# Single mutations in a minibinder against a bacterial CBS domain-containing protein

The target was a bacterial CBS domain-containing protein.

Target sequence: MMRMKCAGELMLPLESFPYIPHWFTLRQALAELGGAAAQRSAQKCSPWIILVFDAQGLFLGIVQRQDILRGLNPGKPGRTKELASSYPTTKSDPNLSRLGFSAEKGLQEIKNHIERPISELMTPVQIMVEYNDPILLAIYLMIEHDLTFVPVMKDDRIVGVVYVEDALNEVIATVL

Starting binder sequence: SRRRLRLPERQERKLRAFNAELRAAIREALGDPDGDEPIDDDDPAFQRAAREEYERMARRDPEQARRYLQ

The predicted pose of the binder on its target:
């Protein structure tokens, strides 16, 4: 029976991920992601993870799709009362009541929020594994903390990321 | 407790070169190209200037700007 791989053998190396300074705005980060996606022609899904560093190269956190959406924050859709308070209306329309938000106000909120520095949106990373840790430890941490990925470190440097899909494939290959 | 992790050496060198280019461009725009005063990377004024300079760099040569960050 073959031995299960370690995190370092299953990780995507750091070169697979864009990284940005912490002072980038959300707009600048999105532009980098949009440019990369356009160049790749979208034949394969790329992970939507951006690594965030300070000027000295110290790892500060990660930005994922949900962080981006949270940062854009178009405002929540309102009930009829909230829509009316955000958007004057002179007549009641049942279909507008079901929409629950003002598109004009939502777009304005996005425009205001897109200039926020990425450091306000990123998720600091507290859960990670060592390069030589068995993949089972990464899987345990994914389960325990409800993670879809775990960063990998070696010699006090971040060197890659293990994705839950690759960890699962290793289990499948080993037990089936 | 928070681990202090660094980029791999190659990427660390690229990030330092990027920051050095930004600092040089900012000093030139302020009329002090030979300045040697340290720049606080957390200073909001520096960060605003860095964002603007990155935008100019990216408009002028998008592929080079991207190479610094890959």
């Amino acid at each position: 029976m073959m031995r299960m791989k370690c995190a370092g053998e299953l990780m995507l190396p750091l070169e697979s991920f864009p990284y940005i300074p912490h002072w980038f705005t959300l707009r600048q980060a999105l532009a980098e992601l949009g440019g990369a996606a356009a160049q790749r022609s979208a034949q394969k899904c790329s992970p939507w993870i951006i690594l965030v560093f300070d000027a000295q190269g110290l790892f500060l956190g990660i930005v994922q799709r949900q962080d981006i959406l949270r940062g854009l924050n178009p405002g929540k859709p309102g009930r009829t009362k909230e829509l009316a308070s955000s958007y004057p209306t002179t007549k009641s329309d049942p279909n507008l009541s079901r929409l629950g938000f003002s598109a004009e106000k939502g777009l304005q909120e996005i425009k205001n929020h897109i200039e926020r520095p990425i450091s306000e949106l990123m998720t600091p990373v507290q859960i990670m594994v060592e390069y030589n840790d068995p993949i089972l430890l990464a899987i345990y941490l994914m389960i325990e903390h409800d993670l879809t990925f775990v960063p990998v470190m070696k010699d006090d440097r971040i060197v890659g990321v293990v994705y839950v899909e690759d960890a699962l494939n290793e289990v499948i290959a080993t037990v089936l | 407790s928070r681990r202090r992790l660094r980029l791999p050496e190659r990427q660390e060198r690229k990030l330092r070169a990027f920051n050095a280019e930004l600092r040089a461009a900012i000093r030139e725009a302020l009329g002090d190209p030979d300045g040697d005063e340290p720049i606080d990377d957390d200073d909001p004024a520096f960060q605003r200037a860095a964002r603007e300079e990155y935008e100019r760099m990216a408009r002028r040569d998008p592929e080079q700007a991207r190479r610094y960050l890959q």

All structures and outcomes described here were computed, and none was measured in an assay.

## 1. Gln11Arg

In the Gln11Arg variant, binding was predicted to be weaker than in the current lead, at this point the starting design. Gln11, in the binder's first helix, had packed against target Tyr19. Arginine kept that contact, leaned on target Glu15 and formed hydrogen bonds to the backbone of target Glu15 and Phe17.

These added contacts did not account for the decline. The cost of fixing a long, charged side chain in place may have outweighed them, and Gln11 was retained.

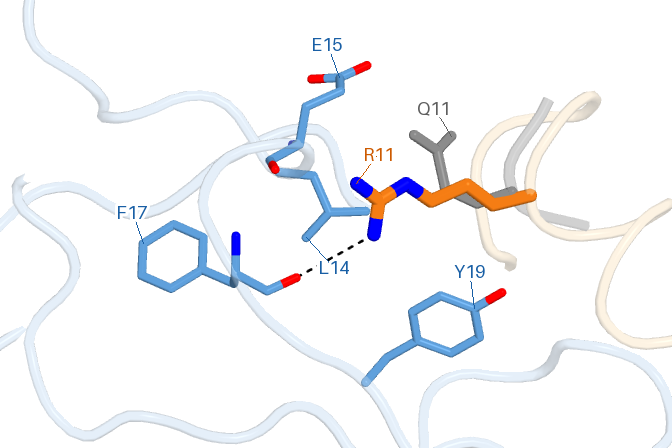
Gln11Arg near target Leu14, Glu15, Phe17 and Tyr19, with the old side chain in gray, the new one in orange and target residues in blue. Only one of the repeated predictions is pictured each time, with dashes for its possible hydrogen bonds; the description keeps to bonds found in a majority of the models.

## 2. Arg51Leu

Modelling indicated that Arg51Leu weakened the interface. From the binder's second helix, Arg51 had donated a hydrogen bond to the backbone of target Trp23 and rested against target Trp23, Thr25 and Gln28. It had also shared a backbone hydrogen bond with Gln28.

Leucine still touched Trp23 and Gln28, but the hydrogen bonds and the Thr25 contact were gone. The position appeared to need the reach and polar tip of arginine, which a short hydrocarbon side chain could not supply. The mutation was discarded.

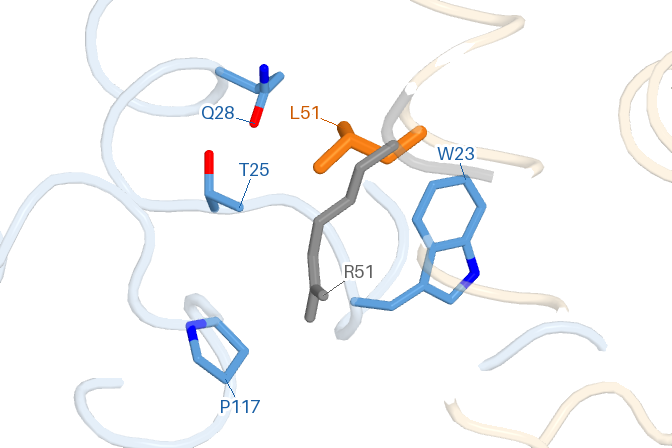
Arg51Leu with target Trp23, Thr25, Gln28 and Pro117.

## 3. Phe18Tyr

The Phe18Tyr variant was predicted to bind much worse than the current lead. Phe18, in the first helix, had lain against target Pro21 and Trp23, whereas tyrosine made no consistent contact with the target.

The surroundings shifted too. Binder Leu22 lost its contact with target Trp23, and binder Tyr68 lost a backbone hydrogen bond to target Tyr19. Binder Asp41 and Phe46 moved against Trp23, with Asp41 also approaching the like-charged target Asp54. The added hydroxyl may have been hard to accommodate in this nonpolar cluster, so that its neighbors were disturbed. Phe18 was kept.

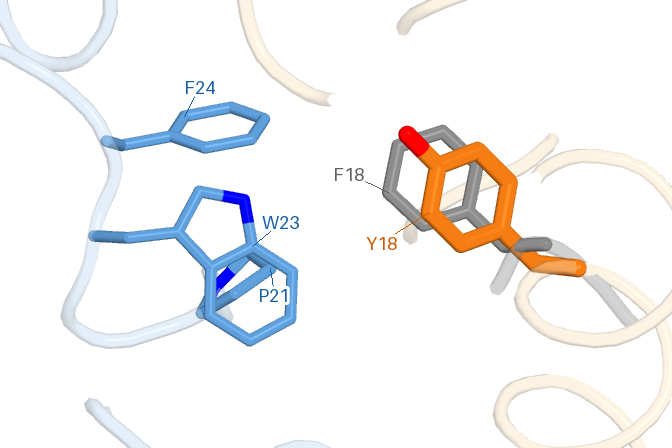
Phe18Tyr with target Pro21, Trp23 and Phe24.

## 4. Gln47Asn

The computed verdict on Gln47Asn was a loss. Gln47, in the second helix, had packed against target Trp23. Asparagine did the same, and binder Glu55 gained a contact with target Gln28, so the contacts offered no clear explanation. Being one methylene shorter, asparagine may have covered the indole ring less well, and it is generally less favorable in a helix than glutamine. The current lead was unchanged.

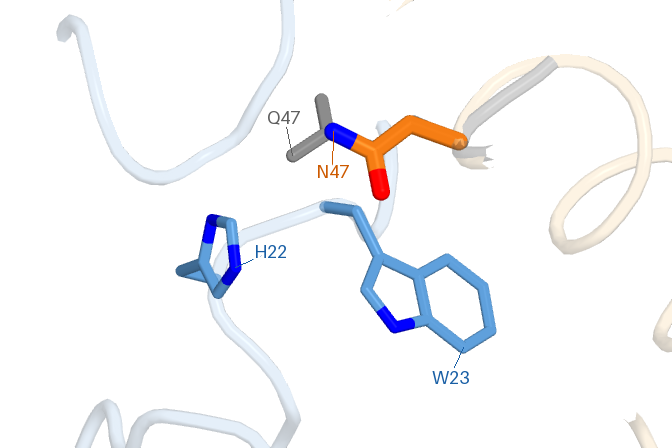
Gln47Asn with target His22 and Trp23.

## 5. Phe18Leu

In the Phe18Leu variant, predicted binding was about as strong as in the current lead. Like tyrosine, leucine did not maintain the contacts that Phe18 had made with target Pro21 and Trp23. Elsewhere, binder Gln11 gained a hydrogen bond to target Glu15, and binder Arg16 came to rest on target Gln56.

Since both replacements lost the same direct contacts, that loss alone could not explain the large penalty for tyrosine. Position 18 seemed to tolerate a smaller nonpolar side chain better than a larger one with a polar tip. Leucine brought no advantage and was not adopted.

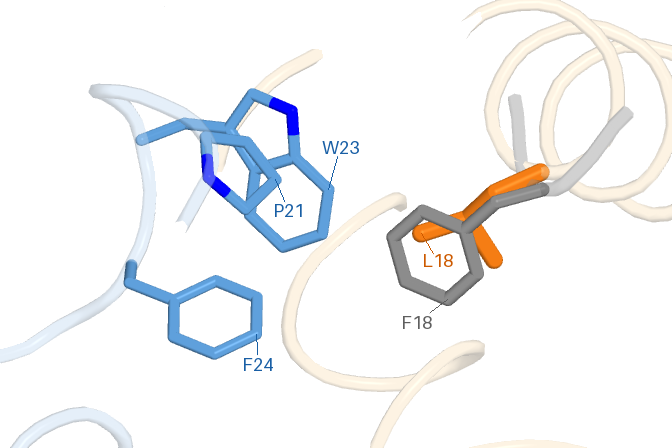
Phe18Leu with target Pro21, Trp23 and Phe24.

## 6. Asn19Asp

According to the calculation, Asn19Asp left the strength of the interface essentially intact. Asn19, in the first helix, had packed against target Ala55 and formed a hydrogen bond to its backbone. Aspartate, which lacks the amide donor, only grazed Ala55. Contacts of binder Leu7 with target Tyr19 and of binder Asp41 with target Ala55 also lapsed.

The neutral result suggested that the asparagine hydrogen bond had contributed little. The mutation was not carried forward.

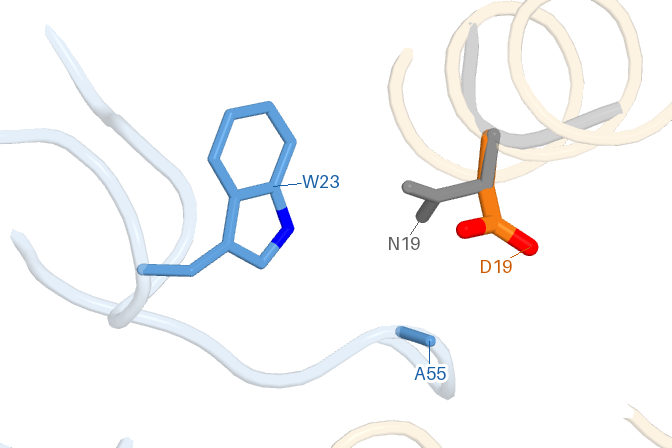
Asn19Asp with target Trp23 and Ala55.

## 7. Glu12Gln

The Glu12Gln variant was predicted to bind better than the current lead. Glu12, in the first helix, had formed a salt bridge with target Arg157, and the neutral glutamine had no persistent partner on the target in this model.

Binder Arg6, however, no longer pressed against target Arg157, which removed a close approach between two positive charges. Binder Gln11 also gained a hydrogen bond to target Glu15. Exposed salt bridges often contribute little, and these adjustments may have more than repaid the loss of this one. Glu12Gln became the current lead.

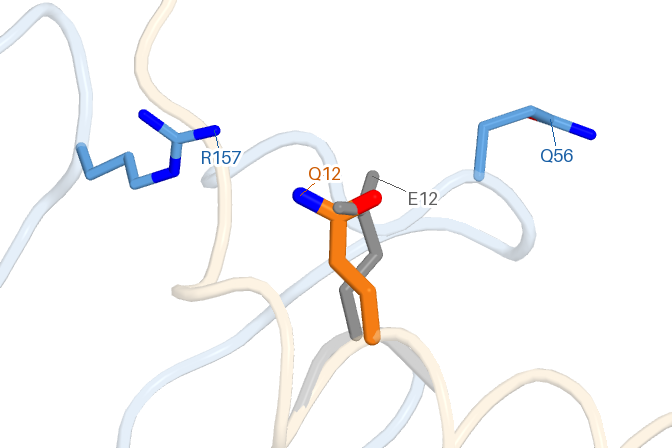
Glu12Gln with target Gln56 and Arg157.

## 8. Leu22Met

Leu22Met was judged a large loss in predicted binding. Leu22, in the first helix, had packed against target Trp23, which methionine scarcely reached. A new hydrogen bond from binder Gln12 to the backbone of target Gln56 and a contact between binder Tyr54 and Trp23 did not compensate.

Although both residues are hydrophobic, branched leucine probably presented a firmer surface to the indole than the flexible, linear methionine. Leu22 was retained.

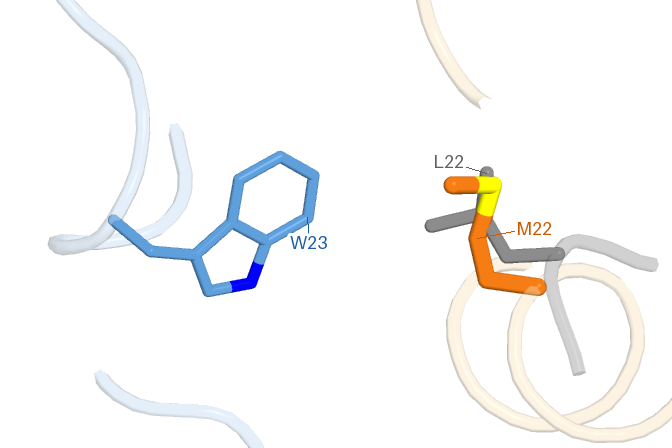
Leu22Met with target Trp23.

## 9. Tyr54Ala

In the Tyr54Ala variant, binding was predicted to be far weaker than in the current lead. Tyr54, in the second helix, had packed against target Phe24 and Gln28 while its hydroxyl formed a hydrogen bond with target Glu32.

The variant could not be placed on the target with confidence, so its contacts could not be assessed. Truncation removed both ring and hydroxyl and presumably left a gap beside Phe24, but this variant could not separate their contributions. It was set aside.

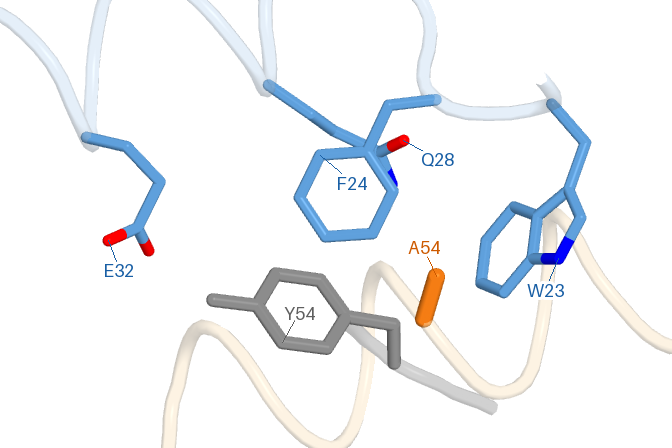
Tyr54Ala, superimposed on the earlier design's pose, with target Trp23, Phe24, Gln28 and Glu32.

## 10. Gln11Thr

The model indicated that Gln11Thr greatly weakened the interface. In the current lead, Gln11 had both packed against target Tyr19 and formed a hydrogen bond with target Glu15. Threonine kept only the Tyr19 contact, while binder Leu7 gained one with target Gly57.

Threonine was probably too short to reach Glu15, and its β-branched side chain is poorly suited to a helix. Arginine had reached Glu15 and still fared worse, so reach alone was apparently insufficient. Glutamine, neutral and intermediate in length, was kept.

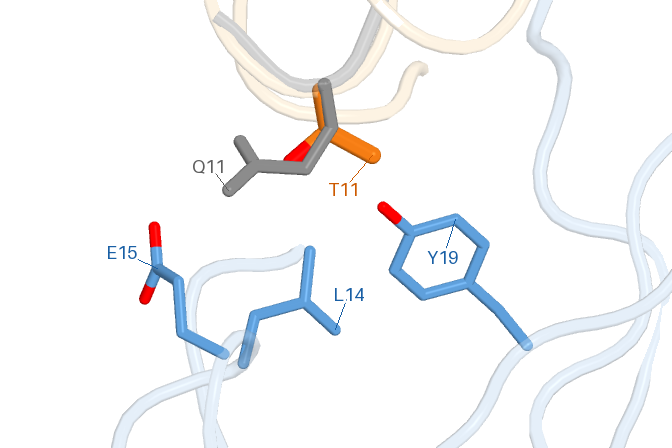
Gln11Thr with target Leu14, Glu15 and Tyr19.

## 11. Ala50Ser

The Ala50Ser variant was expected to bind far worse than the current lead. The methyl group of Ala50, in the second helix, had sat against target Trp23. With serine, no reliable binding arrangement emerged.

The mutation added only a hydroxyl, which suggested a snug, nonpolar site where a polar group would shed water without finding a partner. Ala50 was retained.

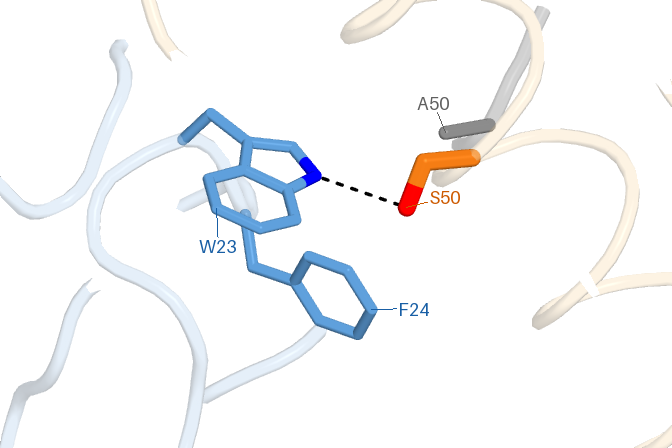
Ala50Ser with target Trp23 and Phe24.

## 12. Gln64Leu

The predicted outcome of Gln64Leu was a gain. Position 64 lay in the binder's third helix, and neither glutamine nor leucine made regular contact with the target. The differences appeared elsewhere: binder Leu5 packed against target Arg157, binder Tyr54 against target Trp23 and binder Leu69 against target Tyr19. The hydrogen bond from binder Tyr54 to target Glu32 was lost, which suggested that it was dispensable.

The effect was presumably indirect. Leucine may have steadied the third helix and helped to seat the binder's C-terminal end. The variant, now Glu12Gln/Gln64Leu, became the current lead.

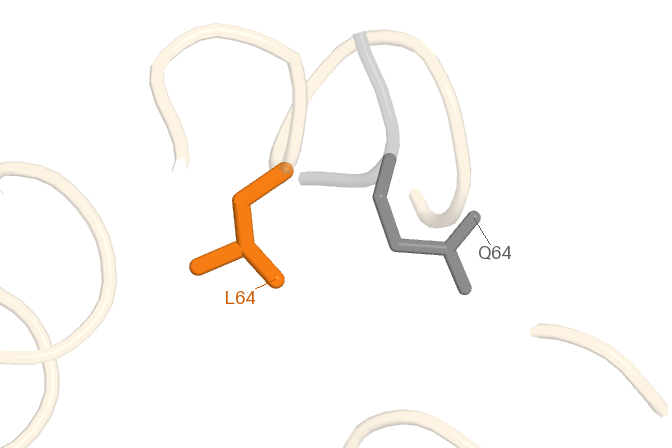
Gln64Leu, with no target residue near enough to be drawn.

## 13. Asn19Tyr

In the Asn19Tyr variant, predicted binding was stronger than in the current lead. Binder Asn19 had offered only a hydrogen bond to the backbone of target Ala55. The tyrosine packed against target Pro21, Trp23 and Ala55 and formed a hydrogen bond with Trp23. Binder Asp41 also gained a contact with target His22.

Together with the neutral aspartate result, this suggested that a small polar residue had left useful surface uncovered. An aromatic ring could span that largely nonpolar patch while still offering a hydrogen-bonding group. The mutation was carried into the current lead.

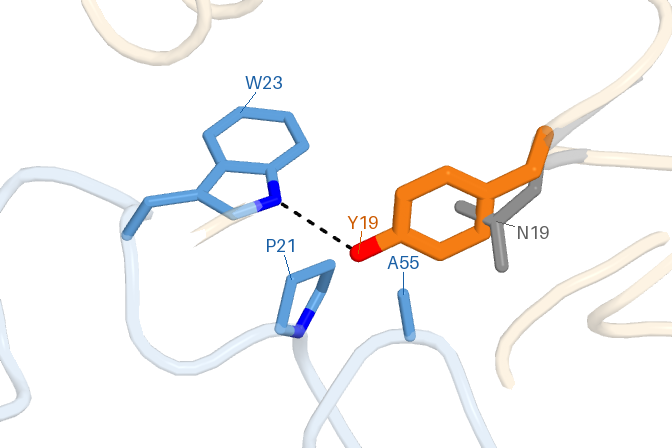
Asn19Tyr with target Pro21, Trp23 and Ala55.

## 14. Ala50Lys

Modelling showed Ala50Lys severely weakening the interface. Binder Ala50 had fitted against target Trp23, and with lysine in its place the position of the binder on the target became uncertain.

Lysine can pack favorably against tryptophan, but there was probably no room here for a long, charged side chain. The serine and lysine results both pointed to a site that preferred a very small, nonpolar residue. The variant was discarded.

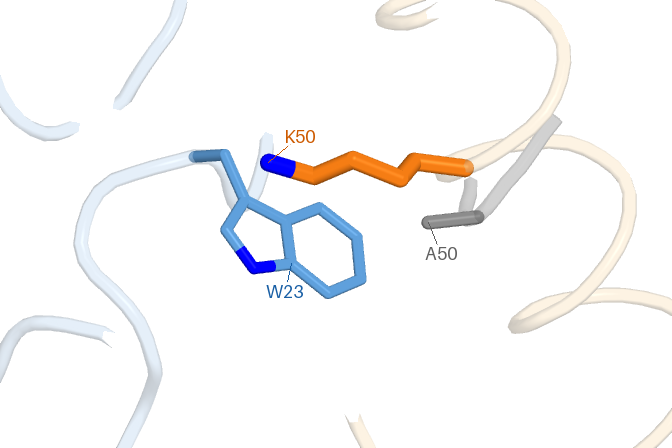
Ala50Lys with target Trp23.

## 15. Ala65Lys

The Ala65Lys variant was predicted to bind about as well as the current lead. Ala65, in the third helix, had only brushed target Glu32, whereas lysine packed against it and formed a salt bridge. Meanwhile, binder Gln12 lost its hydrogen bond to the backbone of target Gln56, and contacts of binder Asp41 with target His22 and of binder Leu69 with target Pro21 disappeared.

The new ion pair may have been offset by those losses, or may have been worth little in competition with water. The mutation was not adopted.

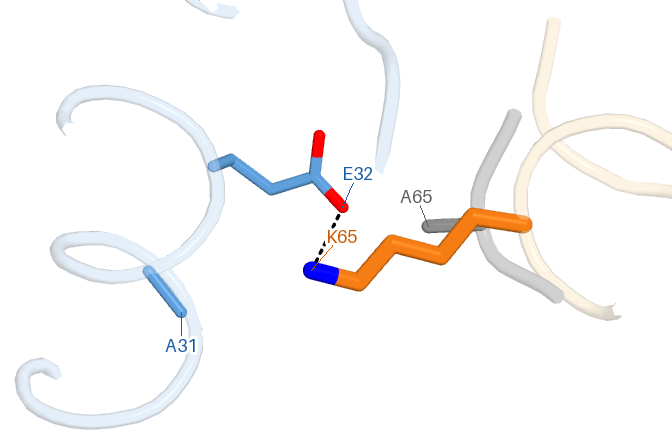
Ala65Lys with target Ala31 and Glu32.

## 16. Arg4Tyr

The computed verdict on Arg4Tyr was neutral. Arg4, in the binder's N-terminal loop, had packed against target Leu58, and tyrosine did likewise. Farther away, binder Asp41 exchanged its contacts with target His22 for one with target Trp23, binder Asp42 formed a hydrogen bond with His22, and the binder's Tyr19 stopped packing against Trp23.

Either an arginine stem or an aromatic ring seemed able to cover Leu58, with no evident need for positive charge. Arg4 was kept.

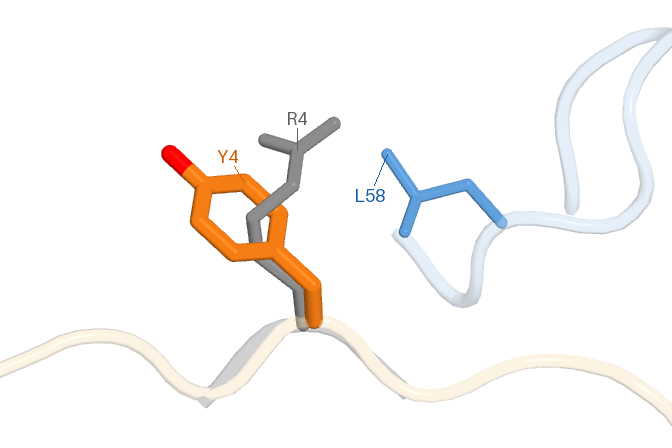
Arg4Tyr with target Leu58.

## Final design and the preferences of the target

The best design was Glu12Gln/Asn19Tyr/Gln64Leu. It was predicted to bind far better than the starting design, and its interface was modelled with confidence.

Final binder sequence: SRRRLRLPERQQRKLRAFYAELRAAIREALGDPDGDEPIDDDDPAFQRAAREEYERMARRDPELARRYLQ

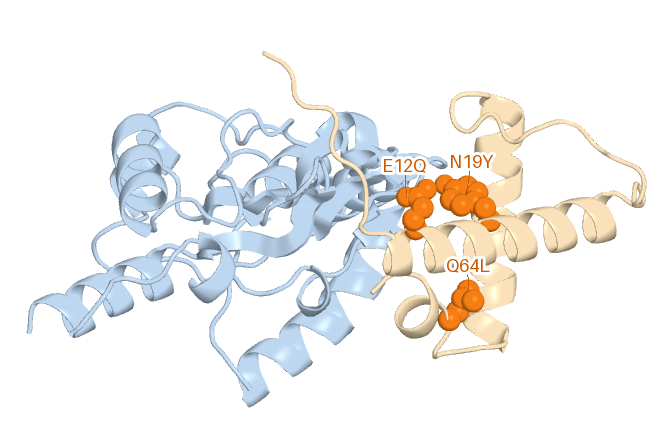
The final complex, with the target in pale blue, the binder in pale orange and side chains that differ from the start shown as orange spheres.

The predictions favored a closely fitted shell around target Trp23, formed by binder positions 18, 19, 22, 47, 50 and 51. The preferred residues were phenylalanine or leucine at 18, tyrosine at 19, leucine at 22, glutamine at 47, alanine at 50 and, at 51, an arginine able to reach the target backbone. Next to this shell, the large side chain of binder Tyr54 covered target Phe24 and Gln28. In the first helix, glutamine was favored at both 11 and 12, and away from the interface leucine was favored at 64.

Both ends of the binder also held the modelled target through backbone hydrogen bonds. Binder Leu5, Arg6 and Leu7 paired with target Gly57, Phe59 and Asp156 to Ile158, while binder Tyr68 and Leu69 engaged target Tyr19. Salt bridges joined binder Arg3 to target Glu130 and Asp156, binder Glu9 to target Arg157, and binder Glu55 to target Arg27. None of these binder residues was mutated, so their individual importance remained untested.

The predictions argued against adding a hydroxyl at binder position 18 or 50, placing bulk and charge at 50, substituting flexible methionine at 22, or shortening the side chain at 11, 47, 51 or 54. Extra polar contacts were an unreliable guide, since Gln11Arg and Ala65Lys both added them without predicted benefit. Overall, the predictions favored preserving the fit around target Trp23 and extending it over the neighboring Pro21 and Ala55.